Substitutions in a minibinder against a DUF6924 protein

The target is a bacterial DUF6924 domain-containing protein: MDSQTEQNPWVIRSDFSDTAKWEHICKLISAPQGEDEFFAHVQYVNDSKYQGHSPQDLVLSLPDTYRHEFCFVVDQECVQKQEHPLLVIGFYPSDDESFGRLPRDTPPSDILTFRALPSQIQGIENNLSIANMDYEDFSDSVDGDGIFRGFS

The starting binder has 73 residues: STERLEWLLAHAVEILAVQDPGQKGLIDEVRAILESGEVDAPENQEIIEEFISKMPEDSRARKFLQSALDEVR

A model of the two together, with the target as the first chain:
Amino acid sequence: MDSQTEQNPWVIRSDFSDTAKWEHICKLISAPQGEDEFFAHVQYVNDSKYQGHSPQDLVLSLPDTYRHEFCFVVDQECVQKQEHPLLVIGFYPSDDESFGRLPRDTPPSDILTFRALPSQIQGIENNLSIANMDYEDFSDSVDGDGIFRGFS
Amino acid sequence: STERLEWLLAHAVEILAVQDPGQKGLIDEVRAILESGEVDAPENQEIIEEFISKMPEDSRARKFLQSALDEVR
């Protein structure tokens, strides 16, 4: 793993019931998207300490070296549902006084979630990682079932 | 320093391809620079600067890219 990969946001395994499904979902996320074959720049975190964590518990357990305000989770719902919708956790500061805070200092009120298809992780990651779009641009565009399947 | 510029450019080519597909030629030039790893060569920095100018003027992404390029120079 090179130093550029260490800059990447995380895809975190939190359901350990089915390794083959985890590996399949990771392949779906990593698949090149579109005719230009763009891809998500993510690290896959397969560490049992994250098993069964709620979004709050997961954010609070992120290392102090984690510098993004979002992450992706392959949890039980993601594994069990046919479309494999990932949990997208956002924990952006709600005010300027919280700028630069560590993940473990995140108040519950700043933790937001929505679901997204594996094929959509590329676009979400690319835009959020360099602040080209805001978290709300995606969360406000989910379908009626709470899953982001692309912009219409 | 060059690693940050490369990381930002890798993201930005995908963004510009969606936002302004008419810039395919410039996007392809930046992708070639990324594959070569020669982001600090002067002629490549001119191409990168032109690419940055195509990003939305008020975007944070453009500001991050410009700052990263300045650090390489």
């Amino acid at each position: 793993m090179d130093s550029q990969t260490e800059q990447n946001p995380w895809v975190i395994r939190s359901d350990f019931s089915d390794t083959a499904k985890w590996e399949h979902i990771c392949k779906l996320i990593s698949a090149p998207q579109g005719e230009d074959e763009f891809f998500a720049h993510v690290q896959y975190v397969n560490d049992s300490k994250y098993q069964g964590h709620s979004p709050q518990d997961l954010v609070l357990s992120l290392p102090d070296t984690y510098r993004h305000e979002f992450c992706f989770v392959v949890d039980q719902e993601c594994v069990q549902k046919q479309e494999h919708p990932l949990l997208v956790i956002g924990f952006y500061p709600s005010d300027d006084e919280s700028f630069g805070r560590l993940p473990r200092d995140t108040p519950p009120s700043d933790i937001l979630t929505f679901r997204a298809l594996p094929s959509q992780i590329q676009g979400i990651e690319n835009n959020l990682s360099i602040a080209n779009m805001d978290y709300e641009d995606f969360s406000d565009s989910v379908d009626g079932d709470g899953i982001f399947r692309g912009f219409s | 320093s060059t690693e940050r510029l490369e990381w930002l450019l890798a993201h930005a080519v995908e963004i510009l391809a969606v936002q302004d597909p008419g810039q395919k030629g410039l996007i392809d030039e930046v992708r070639a620079i990324l594959e070569s790893g020669e982001v600090d060569a002067p002629e490549n920095q001119e191409i990168i600067e032109e690419f940055i100018s195509k990003m939305p003027e008020d975007s944070r992404a453009r500001k991050f890219l410009q700052s990263a390029l300045d650090e390489v120079r």

All structures and binding outcomes here are computational predictions, and none has been measured.

Q: Would the binder bind better or worse after F64V?

A: Better, by prediction, so the variant becomes the current lead. In binder helix 4, F64 rests against target I130, which valine only grazes. Binder E14 and K24 also lose interactions, so the contacts do not explain the gain.

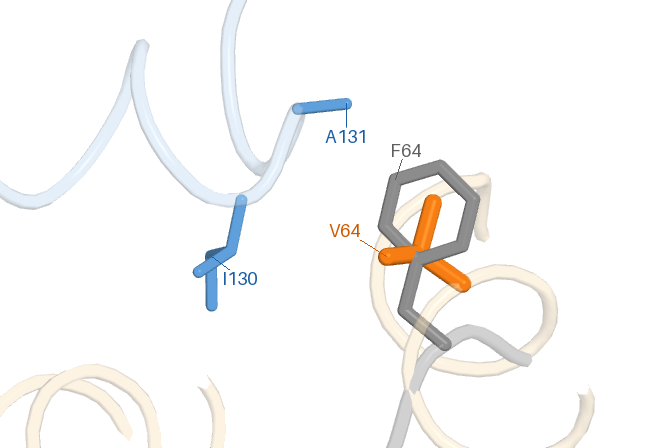
F64V near target I130 and A131, with the old side chain gray, the new one orange and target residues blue. Each close-up shows one of several predicted models, with close polar atoms joined by dashes; some don't hold up in repeat predictions, and the text doesn't count them.

Q: Which binds more strongly, the current lead or its variant with R4Y and V18T?

A: Neither; they look equivalent in the model, and the lead stays. In binder helix 1, either residue at position 4 just brushes target Q7, while threonine loosens the contact of position 18 with target F38.

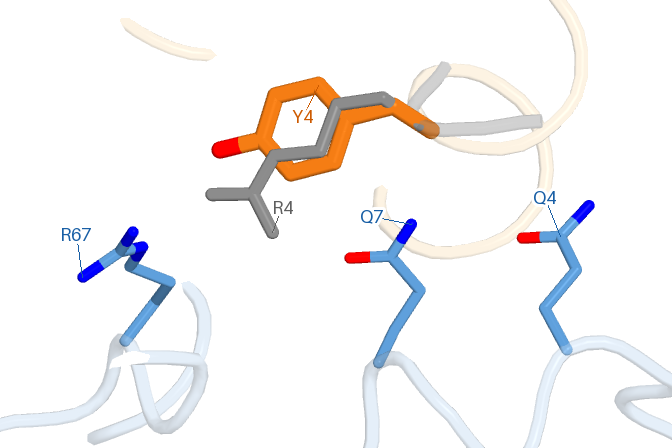
R4Y near target Q4, Q7 and R67.

Q: Which way does affinity move with H11R and E14Q?

A: Sharply upward, by prediction, and both join the lead. In helix 1, arginine replaces histidine's hydrogen bond to target E125 with a salt bridge and adds hydrogen bonds to target N8 and the H41 backbone. Binder position 14 stays against target F38. Arginine's reach and charge plausibly help, but neither substitution is tested alone.

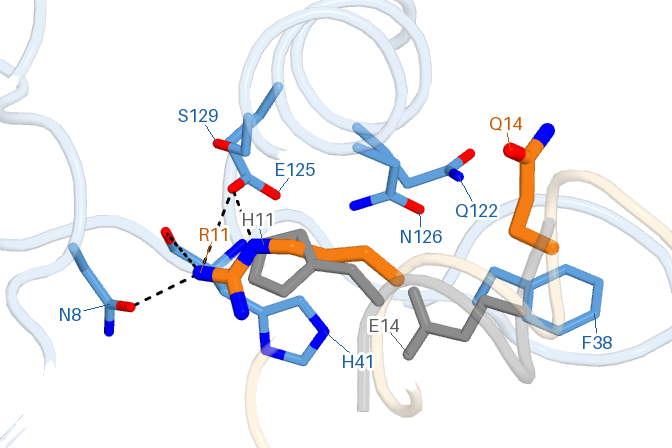
H11R and E14Q near target N8, F38, H41 and E125.

Q: Would binding be better or worse after R4Q and W7L?

A: Far worse, the model suggests, so both are dropped. Binder R4 gives up a salt bridge with target E6. Binder W7 lies against target E6, H68 and S129 and hydrogen-bonds to N8; leucine, smaller and without a side-chain donor, meets target Q4 and Q7 instead.

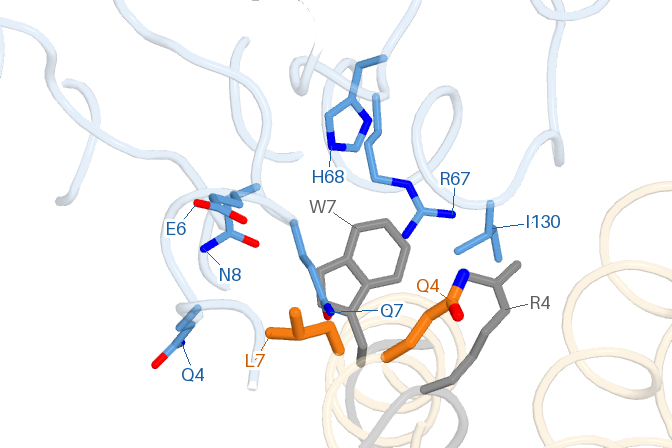
W7L and R4Q near target E6, N8 and H68.

Q: How does a variant with W7Y and I15A rank against the current lead?

A: The lead is predicted to bind far more strongly, and stays. Tyrosine keeps target E6 and bonds to the Q7 backbone, but loses N8, H68 and S129. Alanine scarcely reaches target N127, I130 and N132, which isoleucine covers. Either loss could matter.

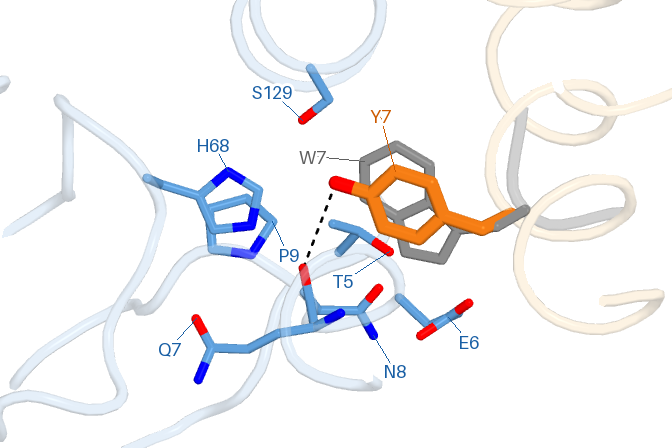
W7Y near target E6, Q7, N8 and H68.

Q: Where does affinity go with Q19T and R60N?

A: Nowhere; predicted affinity stays put, as does the lead. Binder position 19 loses a glancing contact with target N132. Position 60 trades a salt bridge with target D134 for contact with target A131 and a hydrogen bond to the I130 backbone, perhaps an even exchange.

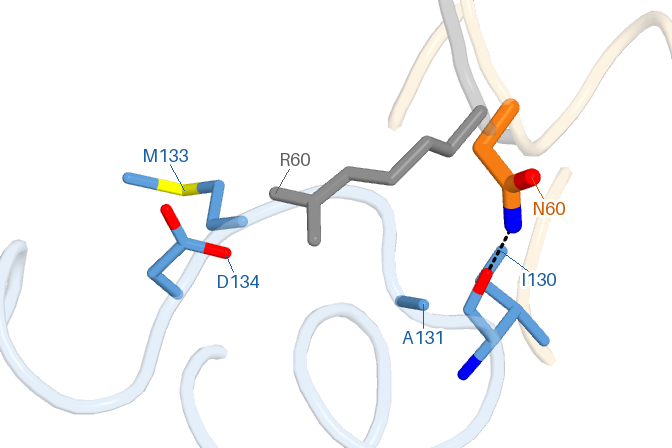
R60N near target I130, A131 and D134.

Q: Would the binder do better or worse with R11Y and Q14P?

A: Far worse, by prediction, and neither is kept. The variant cannot be placed reliably on the target, so its contacts are unknown. Losing the charge that pairs with target E125 may hurt, and proline may disrupt binder helix 1.

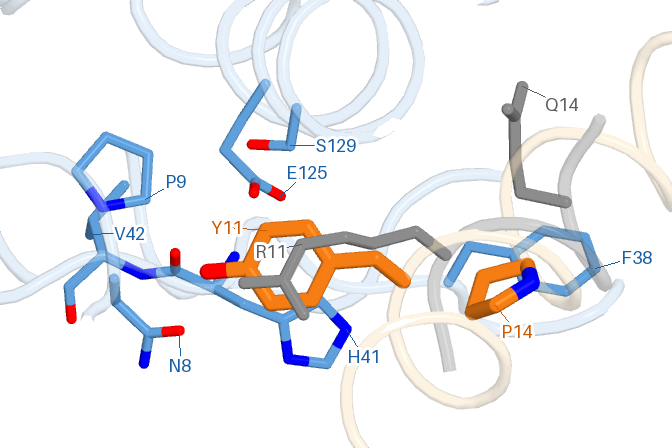
R11Y and Q14P overlaid on the lead's pose, near target F38, H41 and E125.

Q: Which binds more strongly, the current lead or its variant with R11N and R31H?

A: The lead, according to the model, so it stays. Asparagine hydrogen-bonds to target H41, E125 and N126 but lacks the salt bridge and the bond to target N8. In binder helix 2, R31 bonds to the backbone of target D36 and E37 and leans on F38; histidine makes no lasting contact.

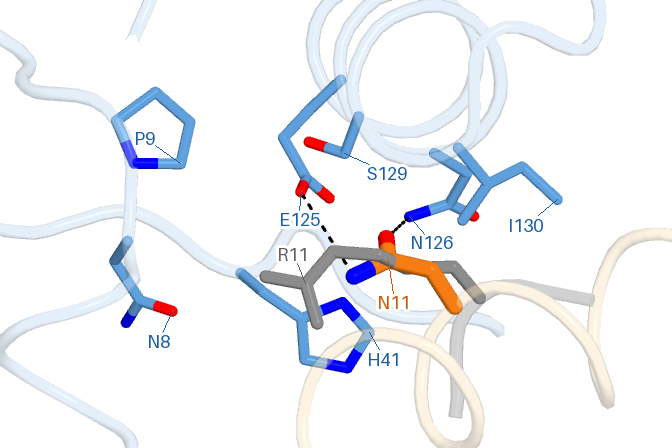
R11N near target H41, E125 and N126.

Q: Which way does affinity move with E3T?

A: It is expected to stay put, and the lead is unchanged. Both side chains, near the binder's N-terminus, only skim target Q4 and E6, so there seems little to lose.

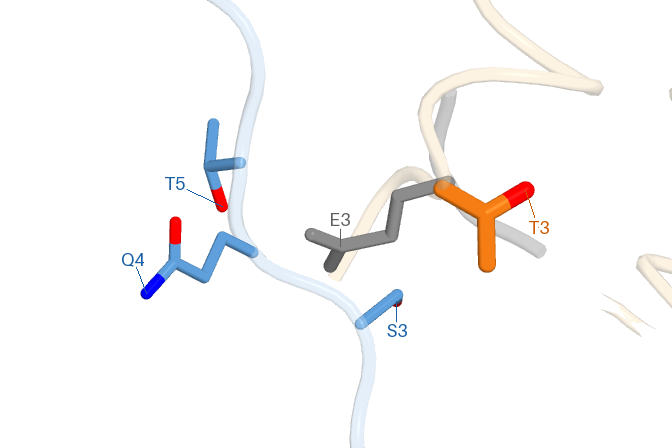
E3T near target S3, Q4 and T5.

Q: Would binding be better or worse after V13I and Q14L?

A: Far worse in the model, so both are dropped. Leucine keeps target F38 and adds contact with Q122 and N126, while binder positions 13 and 31 lose their close fit against target F38. That loosening, or a nonpolar group beside polar amides, may be the cost.

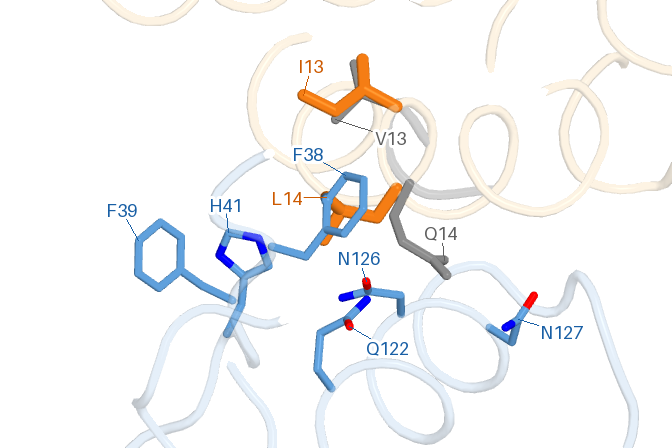
Q14L and V13I near target F38, Q122 and N126.

Q: How does a variant with I15V and M55F rank against the current lead?

A: The variant is predicted to be stronger and becomes the lead. Valine keeps target N127, I130 and N132 and adds N126. F55, in a binder loop, brushes target I130 as well as N132, and binder Q19 gains a hydrogen bond to target N132. The credit cannot be divided between the substitutions.

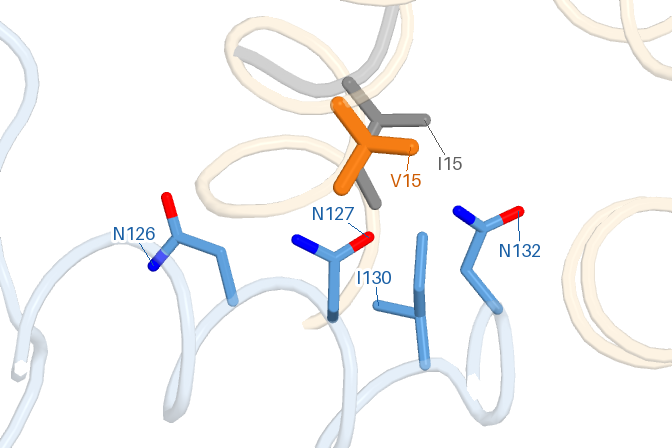
I15V near target N126, N127, I130 and N132.

Q: Where does affinity go with A17N?

A: Nowhere, by prediction, so the lead keeps alanine. Both side chains sit against target F38, and the added amide finds no hydrogen bond to the target.

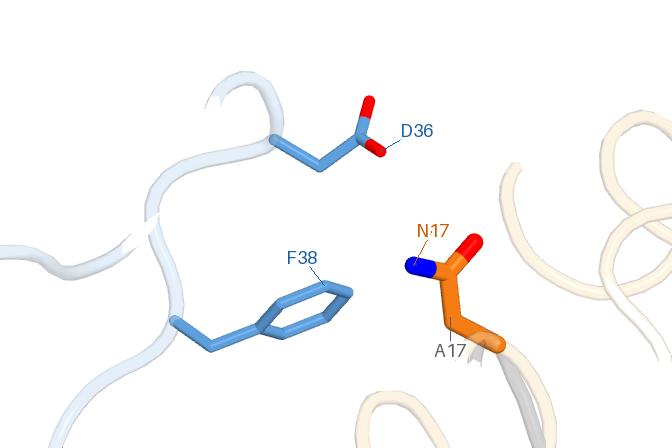
A17N near target D36 and F38.

Q: Would the binder do better or worse with W7Y and F55L?

A: Worse, the model suggests, and neither is kept. Tyrosine hydrogen-bonds to target S129 but loses N8 and H68. Leucine gives up phenylalanine's faint contacts, and binder V15 loosens from target N126 and N127.

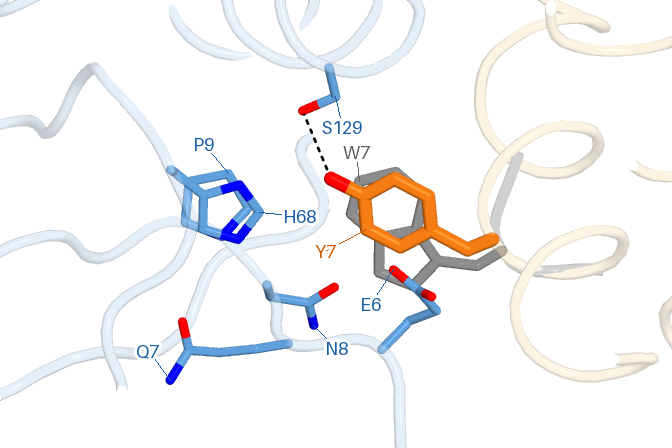
W7Y near target N8, H68 and S129.

Q: Which binds more strongly, the current lead or its variant with R31M and A61F?

A: The lead, by a wide predicted margin, so it stays. Methionine still meets target F38 but cannot donate arginine's hydrogen bonds to the target backbone. Phenylalanine keeps target I130 and loses N132. Binder D28 also comes near target D36, where like charges may repel.

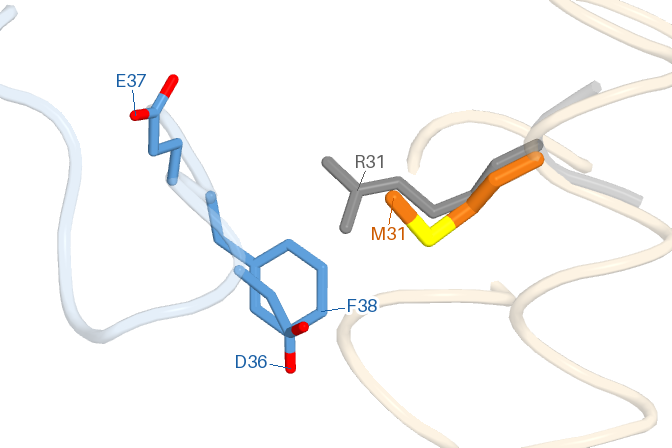
R31M near target D36, E37 and F38.

Q: Which way does affinity move when E3T is tried on this newer lead?

A: Computed affinity stays level, and E3 remains. Glutamate grazes target Q4, T5 and E6, and threonine only Q4, again suggesting a peripheral position.

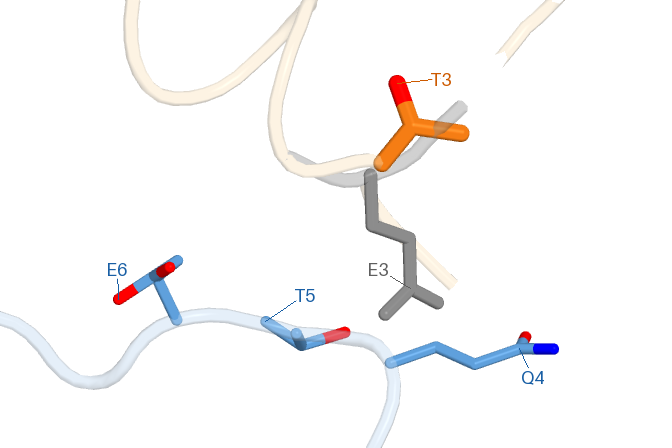
E3T near target Q4, T5 and E6.

Q: Would binding be better or worse after A12I and R31Q?

A: Far worse, by prediction, so both are dropped. Isoleucine presses closer to target I130 than alanine does, while glutamine loses target D36, E37 and F38. The binder shifts, and its R11 no longer bonds to target N8. Added bulk in helix 1 or the lost anchor in helix 2 could be responsible.

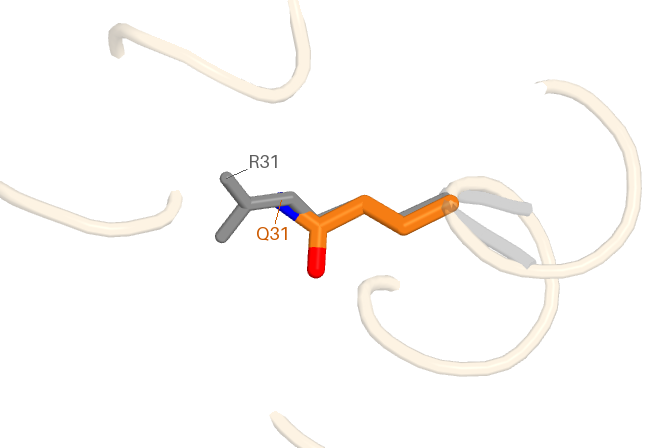
R31Q with the old binder overlaid on the new pose and no target residue close enough to draw.

Q: How does a variant with W7E and R31K rank against the current lead?

A: The lead is modelled as far stronger, and stays. Glutamate forfeits tryptophan's contacts and merely brushes target Q7. Lysine retains the positive charge yet hardly reaches target D36, and binder K24 loses its salt bridge to that residue.

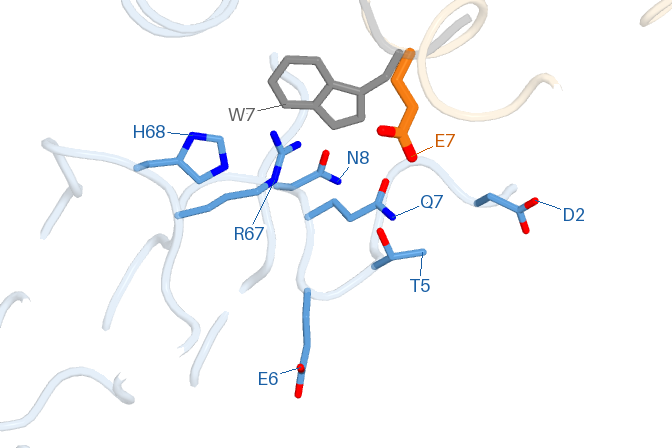
W7E near target E6, Q7, N8 and H68.

Q: Where does affinity go with F55Y?

A: It stays put in the model, so the lead keeps F55. Tyrosine settles more closely against target I130 than phenylalanine does, without evident benefit.

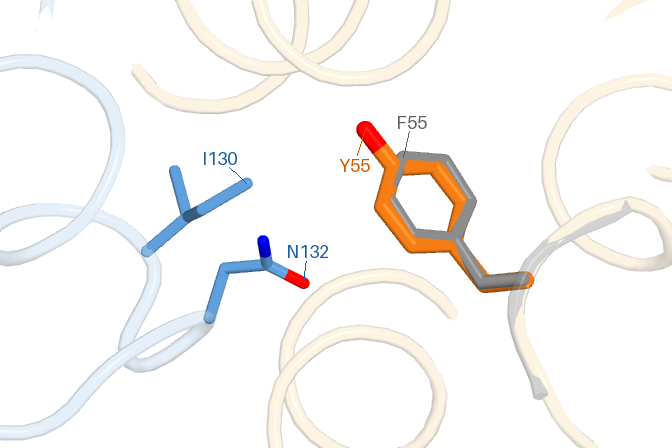
F55Y near target I130 and N132.

Q: Would the binder do better or worse with A10I and R11S?

A: Far worse, by prediction, and neither is kept. Isoleucine adds packing against target H41. Serine hydrogen-bonds to that histidine but, being short and neutral, loses arginine's links to target N8, E125 and I130. Binder K24 and R31 also lose their bonds to target D36.

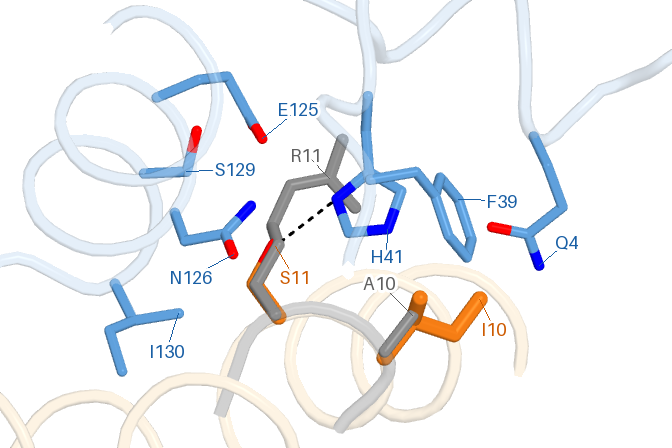
R11S and A10I near target H41, E125 and N126.

The best design carries H11R, E14Q, I15V, M55F and F64V and is predicted to bind far better than the start: STERLEWLLARAVQVLAVQDPGQKGLIDEVRAILESGEVDAPENQEIIEEFISKFPEDSRARKVLQSALDEVR

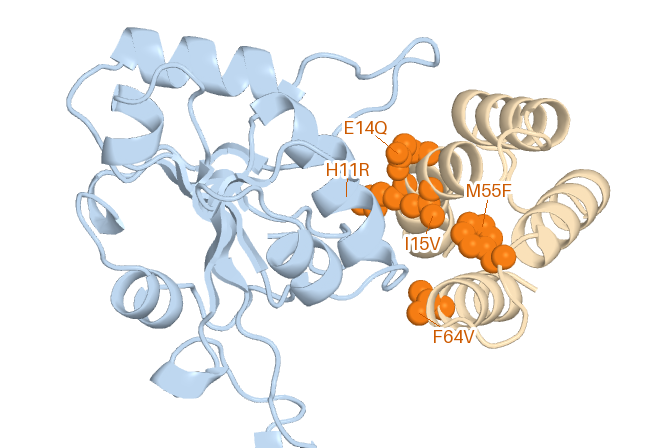
The final complex, with the target pale blue, the binder pale orange and side chains that differ from the start as orange spheres.

For this target, the predictions favor a binder anchored by tryptophan at 7 and arginines at 11 and 31. W7 offers a broad ring to target E6, H68 and S129 and a hydrogen bond to N8. Binder R11 pairs with target E125 while reaching N8 and H41, and binder R31 grips the backbone of target D36 and E37. Every variant replacing one of these fares worse, though each has a second substitution, so their individual importance is inferred.

Around those anchors, the predictions favor binder V13 and polar Q14 beside target F38, and a branched nonpolar residue at 15 against target I130, supported by binder L8 and A61. Valine is preferred to phenylalanine at 64. Binder positions 3, 17, 18, 19, 55 and 60 tolerate some change. The predictions argue against shortening the anchors or removing their hydrogen-bond donors and, less certainly, against proline or leucine at 14 and added bulk at 12 or 61.